# Mutating a nanobody against a bacterial DUF2249 protein

A tryptophan flanked by two glutamates marks the binding site on this bacterial DUF2249 domain-containing protein. It lies on an acidic strand, near a helix that presents two tyrosines and a lysine.

Target sequence: MSTELDVRQEPPARRHQLIFETWNRLTPGDAFELVNDHDPKPLYYQFAAEHGGQFEWEPLEEGPETWRIRIARVAA

Starting nanobody: QVQLQESGGGLVQAGGSLRLSCTTSGFISSINYVSWFRQAPGEEREFVGRIFILSGRTRYADSVKGRFTISRDNAKNTFYLQMNSLKTEDTAVYYCAALSPPSYETYWGQGTQVTVSS

Folding the sequences together gives this model.
């Protein structure tokens, strides 16, 4: 039960806001799939710093053109 | 550093069962999931299944669904792959692997041989 968030058509400055708005709407047990045109490694570090123990990160596509990551919210 | 060690491989007849173990050591709190892979001679390494450490959710390759089950012991240091209804095409070296997301590095065990005879 995952919603797709495709940010490839969004300006880079707006992508971060959209991602965290989507995350904030999740309830525990829900997930979304992020679709990006760049490796989202910096985003992982922000999730680890701010939401450690509350999220799961599963790479589904790893480039070179498309990155798809399933980001799930879990109960702490 | 996360270290992984597989055990439990061996020879088994088709239709039989075998349970593999993957013992982890080091900082397991930095691991998102543990996966099982297998590799037959001359073949590419194939995903078998995965268990997420926080949620316990599992996911399996279609080729093993309904026959293989991944679980974790109460001490949370050992992961199991229960293989039932084994077929000769399940013959392979089986590896457990863990992802440490900060580095995107996958930590691999040394592998354990499973041979299914007809």
């Amino acid at each position: 039960m995952s919603t797709e968030l495709d940010v490839r058509q969004e300006p880079p400055a707006r992508r971060h806001q959209l991602i965290f708005e989507t995350w904030n709407r999740l309830t525990p047990g829900d997930a979304f799939e992020l679709v990006n045109d760049h490796d989202p490694k910096p985003l992982y570090y922000q999730f680890a710093a701010e939401h450690g123990g509350q999220f799961e990160w599963e790479p589904l596509e790893e480039g070179p053109e498309t990155w798809r990551i399933r980001i799930a919210r879990v109960a702490a | 550093q996360v270290q992984l060690q597989e055990s439990g491989g061996g020879l088994v007849q088709a239709g039989g069962s075998l349970r593999l173990s993957c013992t982890t050591s080091g900082f397991i709190s930095s691991i998102n999931y543990v996966s099982w892979f297998r590799q037959a001679p001359g073949e590419e390494r194939e995903f078998v299944g995965r268990i997420f450490i926080l949620s316990g959710r599992t996911r399996y390759a279609d080729s093993v669904k309904g026959r293989f089950t991944i679980s974790r012991d109460n001490a949370k240091n050992t992961f199991y792959l229960q293989m039932n209804s084994l077929k000769t095409e399940d013959t392979a070296v089986y590896y457990c692997a863990a992802l440490s997301p900060p580095s995107y590095e996958t930590y691999w065990g040394q592998g354990t041989q499973v041979t299914v005879s007809s």

All structures and outcomes here come from computation, and none has been checked by experiment. Numbering is sequential along each chain, not by an antibody scheme, and residues belong to the nanobody unless assigned to the target.

Of the three binding loops, CDR1 initially meets target Trp57, CDR2 covers target Glu56 and Glu58, and CDR3 reaches the helix. Each candidate is built on the running best and compared with it.

## Phe52 to Asp, Leu54 to Phe

These CDR2 mutations are predicted to impair binding. Originally, Phe52 rests against target Glu56 and Glu58, and Leu54 against target Gly53 and Val74. The candidate has no reliable placement, but an aspartate beside two glutamates would plausibly be repelled.

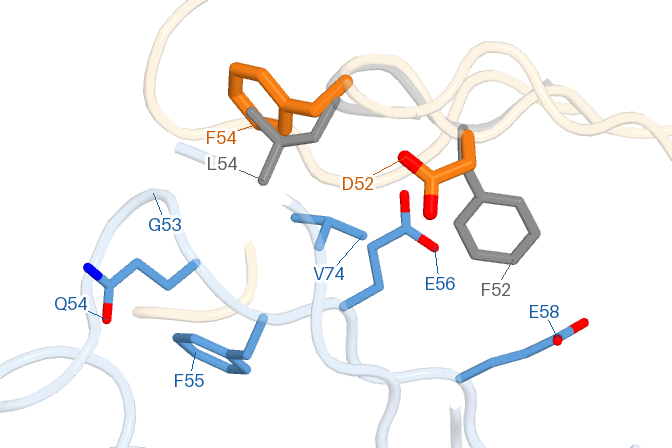
Phe52 to Asp and Leu54 to Phe near target Glu56, Glu58 and Val74, with old side chains gray, new ones orange and target residues blue. These views use one predicted model apiece and draw its polar contacts as dashes; only those that persist from model to model count as bonds in the text.

## Arg50 to Tyr, Ser55 to Asp

Computed binding goes down with this CDR2 pair. Arg50 forms a salt bridge with target Glu58, and Ser55 hydrogen-bonds to target Glu56. The new contacts are uncertain, though a more negative loop probably suits this strand poorly.

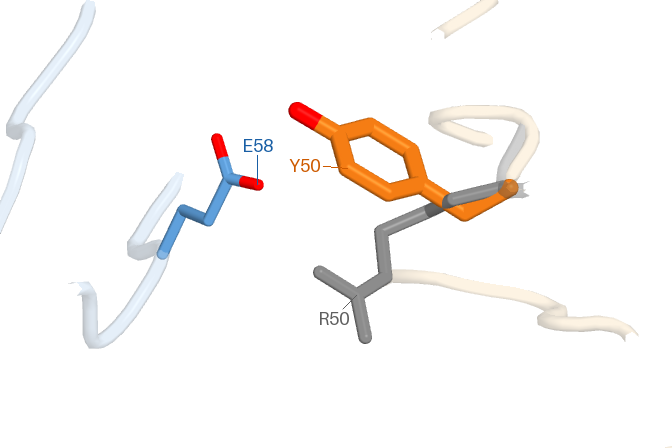
Arg50 to Tyr beside target Glu58.

## Arg57 to Ser, Pro101 to Ile

This candidate is predicted to improve binding and becomes the running best. In CDR2, Arg57 pairs with target Glu58 but lies near the like charge of target Arg70. Serine instead hydrogen-bonds to target Glu56, perhaps relieving repulsion. In CDR3, isoleucine keeps proline's contact with target Tyr44. The nanobody also shifts, moving Leu54 onto target Ala48 and Phe55, and neither mutation can be credited alone.

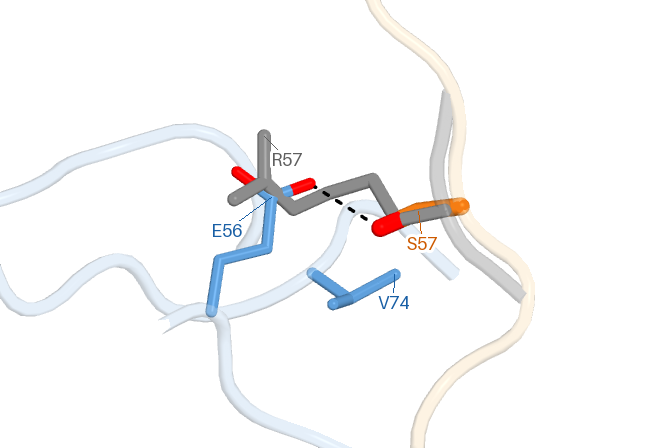
Arg57 to Ser near target Glu56 and Val74.

## Phe52 to Ile, Ser57 to Gly

The result is a large predicted loss. The mutations remove the ring lying over target Glu56 and Glu58 and the hydroxyl available to Glu56. No dependable arrangement emerges, and glycine may also loosen CDR2.

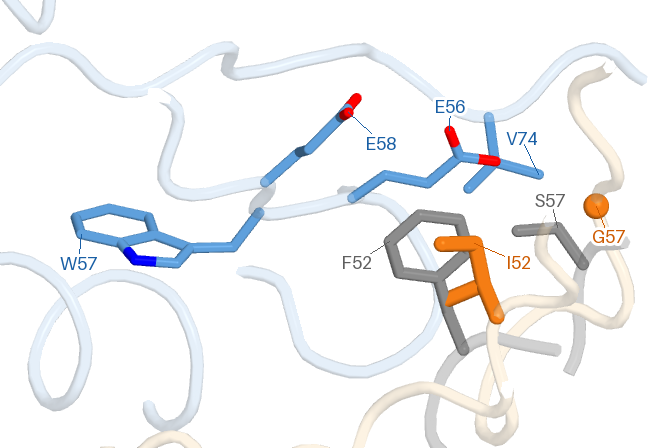
Phe52 to Ile and Ser57 to Gly near target Glu56 and Glu58.

## Asn32 to Ile, Tyr104 to Trp

The modelled interaction gets much stronger, and both mutations are carried forward. In CDR1, position 32 trades a hydrogen bond to the backbone of target Trp57 for nonpolar contact with target Tyr44. In CDR3, Tyr104 has lain against target Asp39, Pro59 and Glu62 since the shift. Tryptophan instead settles among target Lys41, Tyr44, Tyr45 and Trp57, hydrogen-bonding to Tyr45. Together, the pair probably buries more of this aromatic patch.

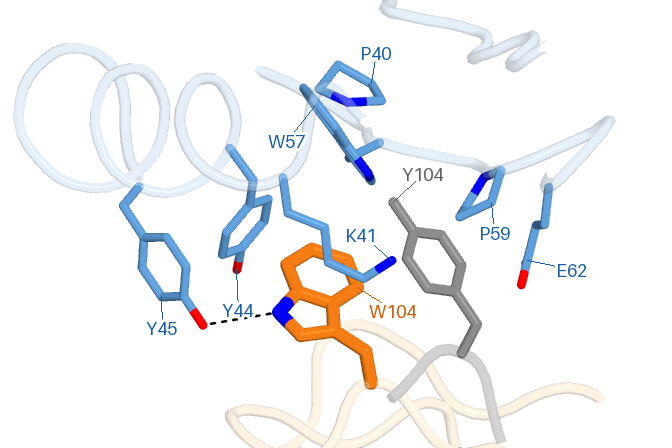
Tyr104 to Trp with target Lys41, Tyr44, Tyr45 and Trp57.

## Phe52 to Tyr, Trp104 to Arg

This pair is predicted to destabilize the complex greatly. Arg104 leaves the aromatic patch for a salt bridge with target Asp39 and contact with target Trp67. Tyr52 still lies against target Glu56 and hydrogen-bonds to target Glu58 and Arg70. The new polar contacts apparently fail to repay the lost packing.

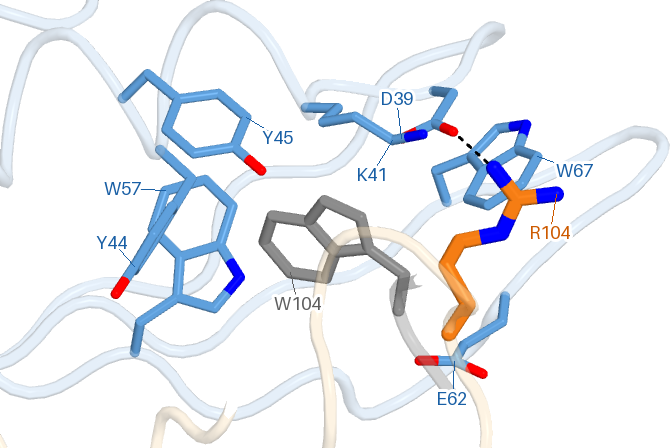
Trp104 to Arg with target Asp39, Tyr44, Trp57 and Trp67.

## Arg50 to His, Leu54 to Thr

Computed binding goes down sharply. Histidine reaches target Glu58, but with a hydrogen bond in place of a salt bridge. Leu54 covers target Ala48, Gly52 and Phe55, whereas threonine meets only target Gly53. Reduced charge and reduced nonpolar surface may both contribute.

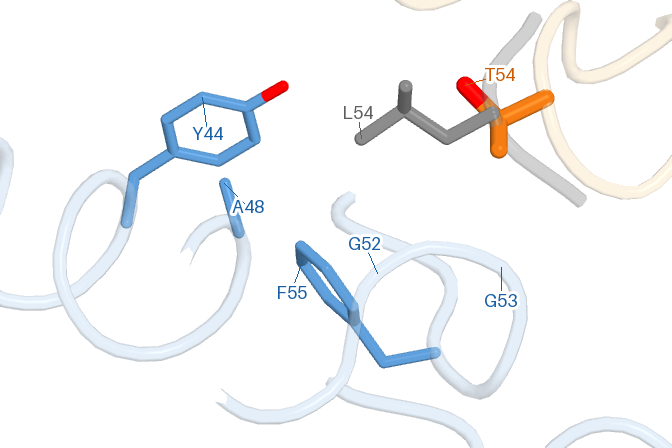
Leu54 to Thr near target Ala48, Gly52, Gly53 and Phe55.

## Arg50 to Ile, Arg59 to Phe, Pro102 to Lys

A large predicted loss follows. Both CDR2 arginines form salt bridges with target Glu58, which nonpolar replacements cannot do, while Pro102 in CDR3 only grazes target Tyr45. The candidate cannot be placed reliably, leaving lysine's role unknown.

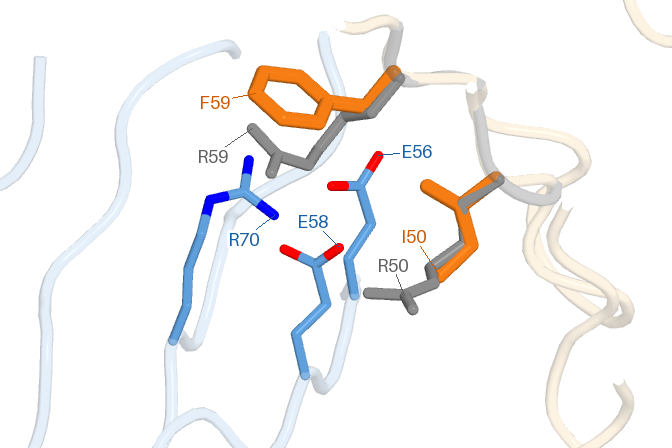
Arg50 to Ile and Arg59 to Phe near target Glu58 and Arg70.

## Phe52 to Arg, Leu99 to Gly

The modelled interaction gets far weaker. The mutations remove the ring over target Glu56 and Glu58 and the CDR3 side chain touching target Pro59. The new geometry is unresolved, but complementary charge seems insufficient to replace that packing.

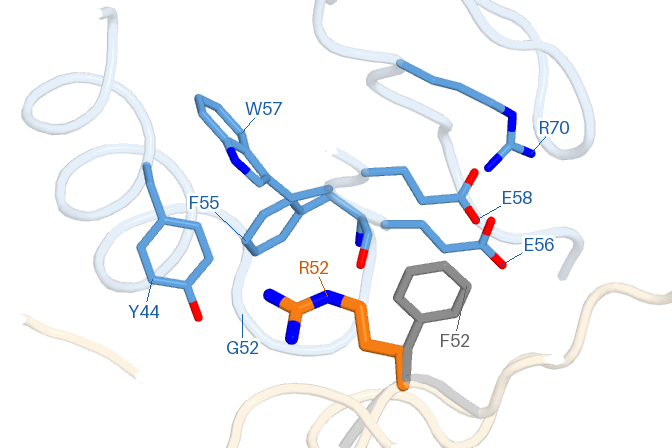
Phe52 to Arg near target Glu56, Glu58 and Arg70.

## Arg50 to Phe, Leu99 to Thr, Ile101 to Val

These mutations are predicted to impair binding severely. Arg50's charge beside target Glu58 disappears, and the side chains facing target Pro59 and Tyr44 shrink. Without a trustworthy structure, their contributions remain unclear.

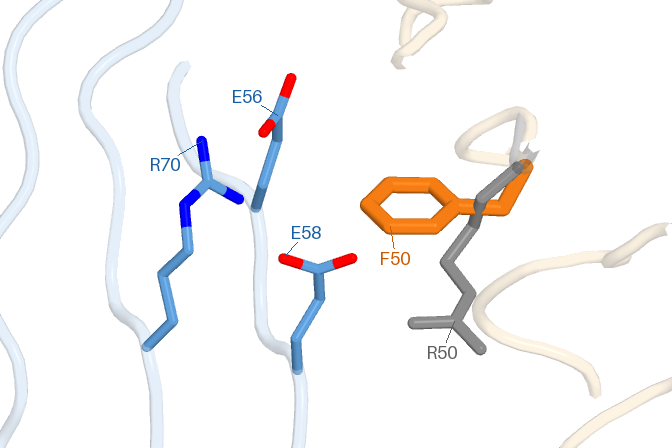
Arg50 to Phe near target Glu56, Glu58 and Arg70.

## Phe52 to Gly, Ser57 to Gly

Computed binding drops steeply. Phe52 covers target Glu56 and Glu58, while Ser57 bonds to Glu56 and touches target Val74. The candidate's position is uncertain, but two glycines likely leave CDR2 both barer and more flexible.

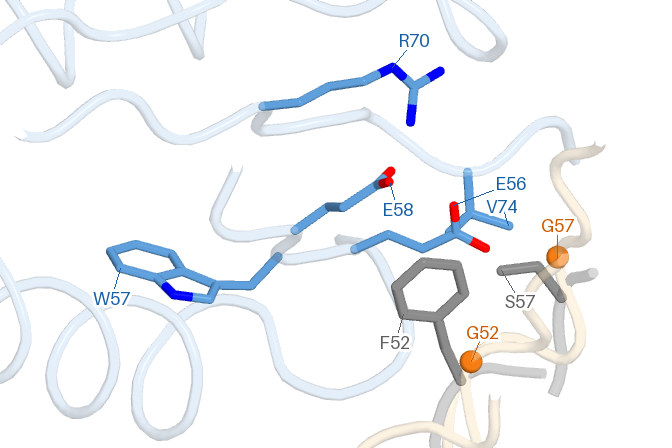
Phe52 to Gly and Ser57 to Gly near target Glu56, Glu58 and Val74.

## Arg50 to Phe, Leu99 to Val

This combination is predicted to destabilize the complex markedly. Phenylalanine cannot keep the salt bridge to target Glu58, and valine has less reach toward target Pro59. Both explanations are tentative, since no clear binding mode appears.

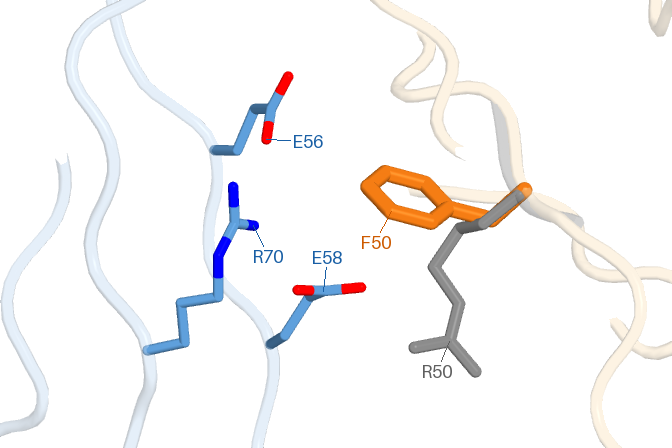
Arg50 to Phe beside target Glu56 and Glu58.

## Leu54 to Ala, Arg59 to Asp

The predicted loss is large. Alanine shortens the side chain lying on target Ala48, Gly52 and Phe55, and aspartate reverses a charge paired with target Glu58. Repulsion is plausible, although the new contacts cannot be assigned.

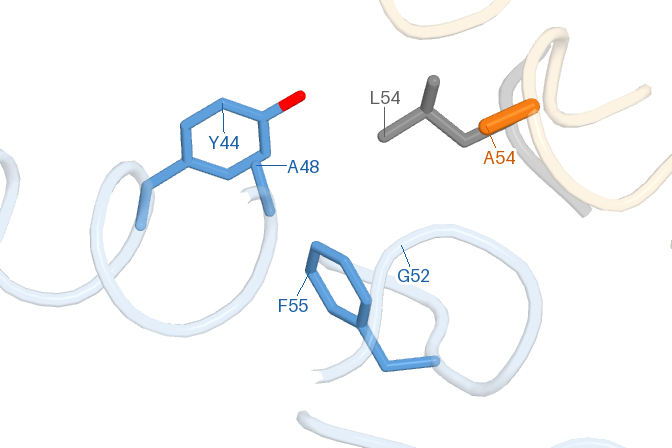
Leu54 to Ala near target Ala48, Gly52 and Phe55.

## Phe52 to Leu, Leu99 to Met, Pro102 to Ser

Here the modelled interaction weakens greatly. Leu52 retains contact with target Glu56 and Glu58, but Met99 and Ser102 find no steady partners where their predecessors meet target Pro59 and, faintly, Tyr45. Leu54 also leaves target Ala48 and Gly52. Scattered packing losses may outweigh new hydrogen bonds from Arg50 and Ser55.

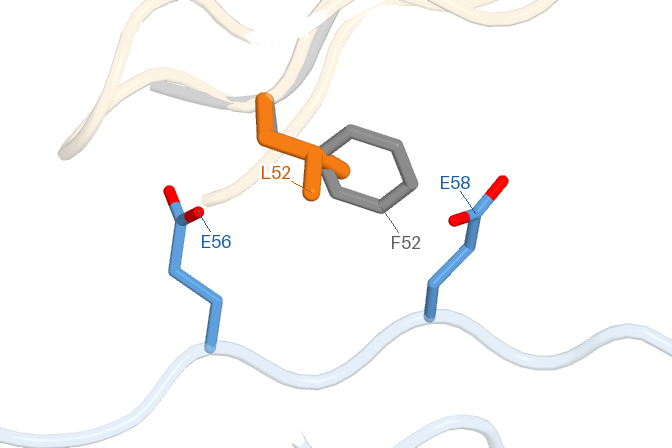
Phe52 to Leu beside target Glu56 and Glu58.

## Arg59 to Asn, Pro102 to Trp

Computed binding falls far below the running best. Asn59 gives up the salt bridge to target Glu58 and merely brushes target Glu56. Trp102 exchanges proline's slight contact with target Tyr45 for packing and a backbone hydrogen bond at target Lys41, which Trp104 now leaves. Arg50 and Phe52 also stop packing against target Glu58, suggesting a looser hold on the strand.

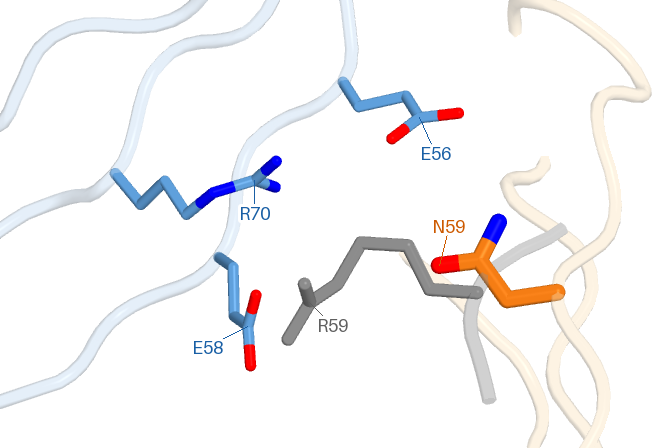
Arg59 to Asn near target Glu56, Glu58 and Arg70.

## Ser57 to Tyr, Pro102 to Gly

These mutations are predicted to impair binding heavily. Ser57 fits beside target Glu56 and Val74, where tyrosine may be too bulky. Pro102 hardly contacts target Tyr45 but may stiffen CDR3. The modelled complex is too uncertain to confirm either idea.

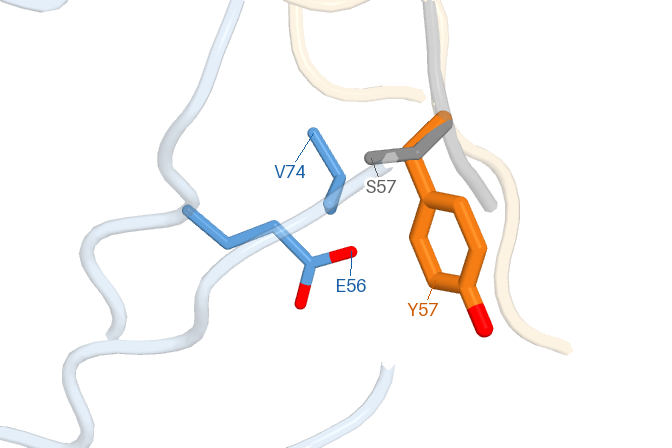
Ser57 to Tyr near target Glu56 and Val74.

## Leu99 to Tyr, Trp104 to Asp

This CDR3 pair brings a large predicted loss. Tyr99 keeps contact with target Pro59 and adds a hydrogen bond to target Glu62. Asp104 abandons the aromatic patch and pairs with target Lys41, close to the negative target Asp39. Lost packing and repulsion probably outweigh the additions.

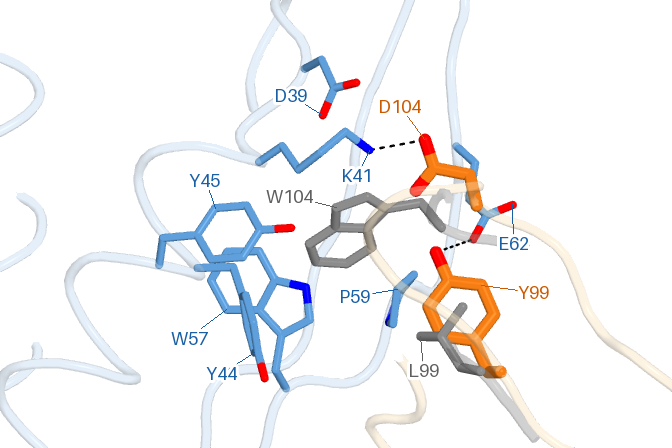
Leu99 to Tyr and Trp104 to Asp near target Asp39, Lys41, Pro59 and Glu62.

## Leu99 to Lys, Pro102 to Asn, Trp104 to Arg

This CDR3 trio is predicted to stabilize the complex and is carried forward. Lys99 preserves contact with target Pro59 and adds a salt bridge to target Glu62. Asn102 replaces a marginal contact at target Tyr45 with a hydrogen bond to target Lys41. Arg104 leaves the aromatic patch to pack against and hydrogen-bond with target Glu62, while Ile101 spans the patch.

Alongside Tyr52, the same arginine faces target Asp39 in a much poorer candidate, so its value appears to depend on the accompanying mutations.

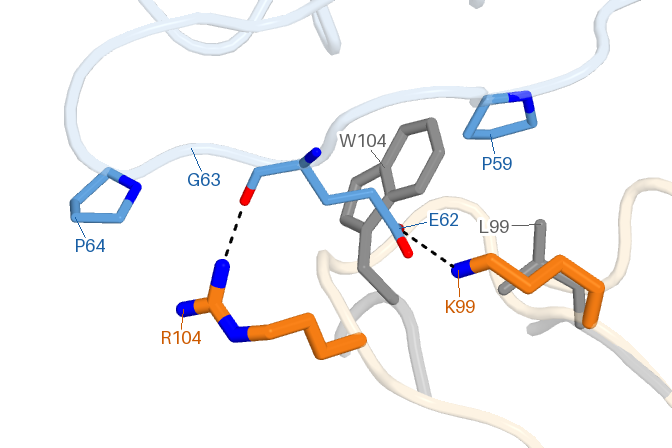
Leu99 to Lys and Trp104 to Arg near target Pro59 and Glu62.

## The resulting design

The overall best combines Asn32 to Ile, Arg57 to Ser, Leu99 to Lys, Pro101 to Ile, Pro102 to Asn and Trp104 in place of the original tyrosine, subsequently changed to Arg. It shows a large predicted gain over the start, with a confidently modelled interface.

Final nanobody: QVQLQESGGGLVQAGGSLRLSCTTSGFISSIIYVSWFRQAPGEEREFVGRIFILSGSTRYADSVKGRFTISRDNAKNTFYLQMNSLKTEDTAVYYCAAKSINSRETYWGQGTQVTVSS

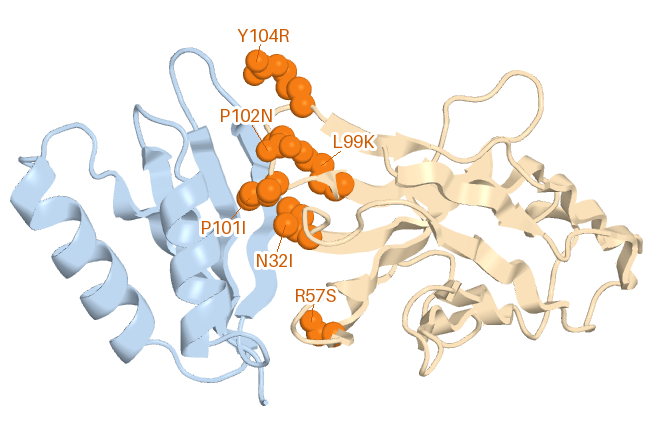
The final complex, with the target pale blue, the nanobody pale orange and side chains that differ from the start as orange spheres.

Because mutations are always grouped, preferences at single positions are inferences. Along the acidic strand, the predictions favor well-placed positive charges: Arg50 at target Glu58, Arg59 at target Glu56 or Glu58, and Lys99 at target Glu62, supported by Arg104. They also favor the Phe52 ring over the glutamates and small hydrogen-bonding side chains at positions 57 and 102.

Toward the helix, they favor nonpolar packing: Ile32 on target Tyr44, Leu54 on target Ala48 and Phe55, and Ile101 across target Lys41, Tyr44, Tyr45 and Trp57. They disfavor acidic residues or new glycines in CDR2, replacing Arg50, Phe52 or Arg59, and shortening Leu54.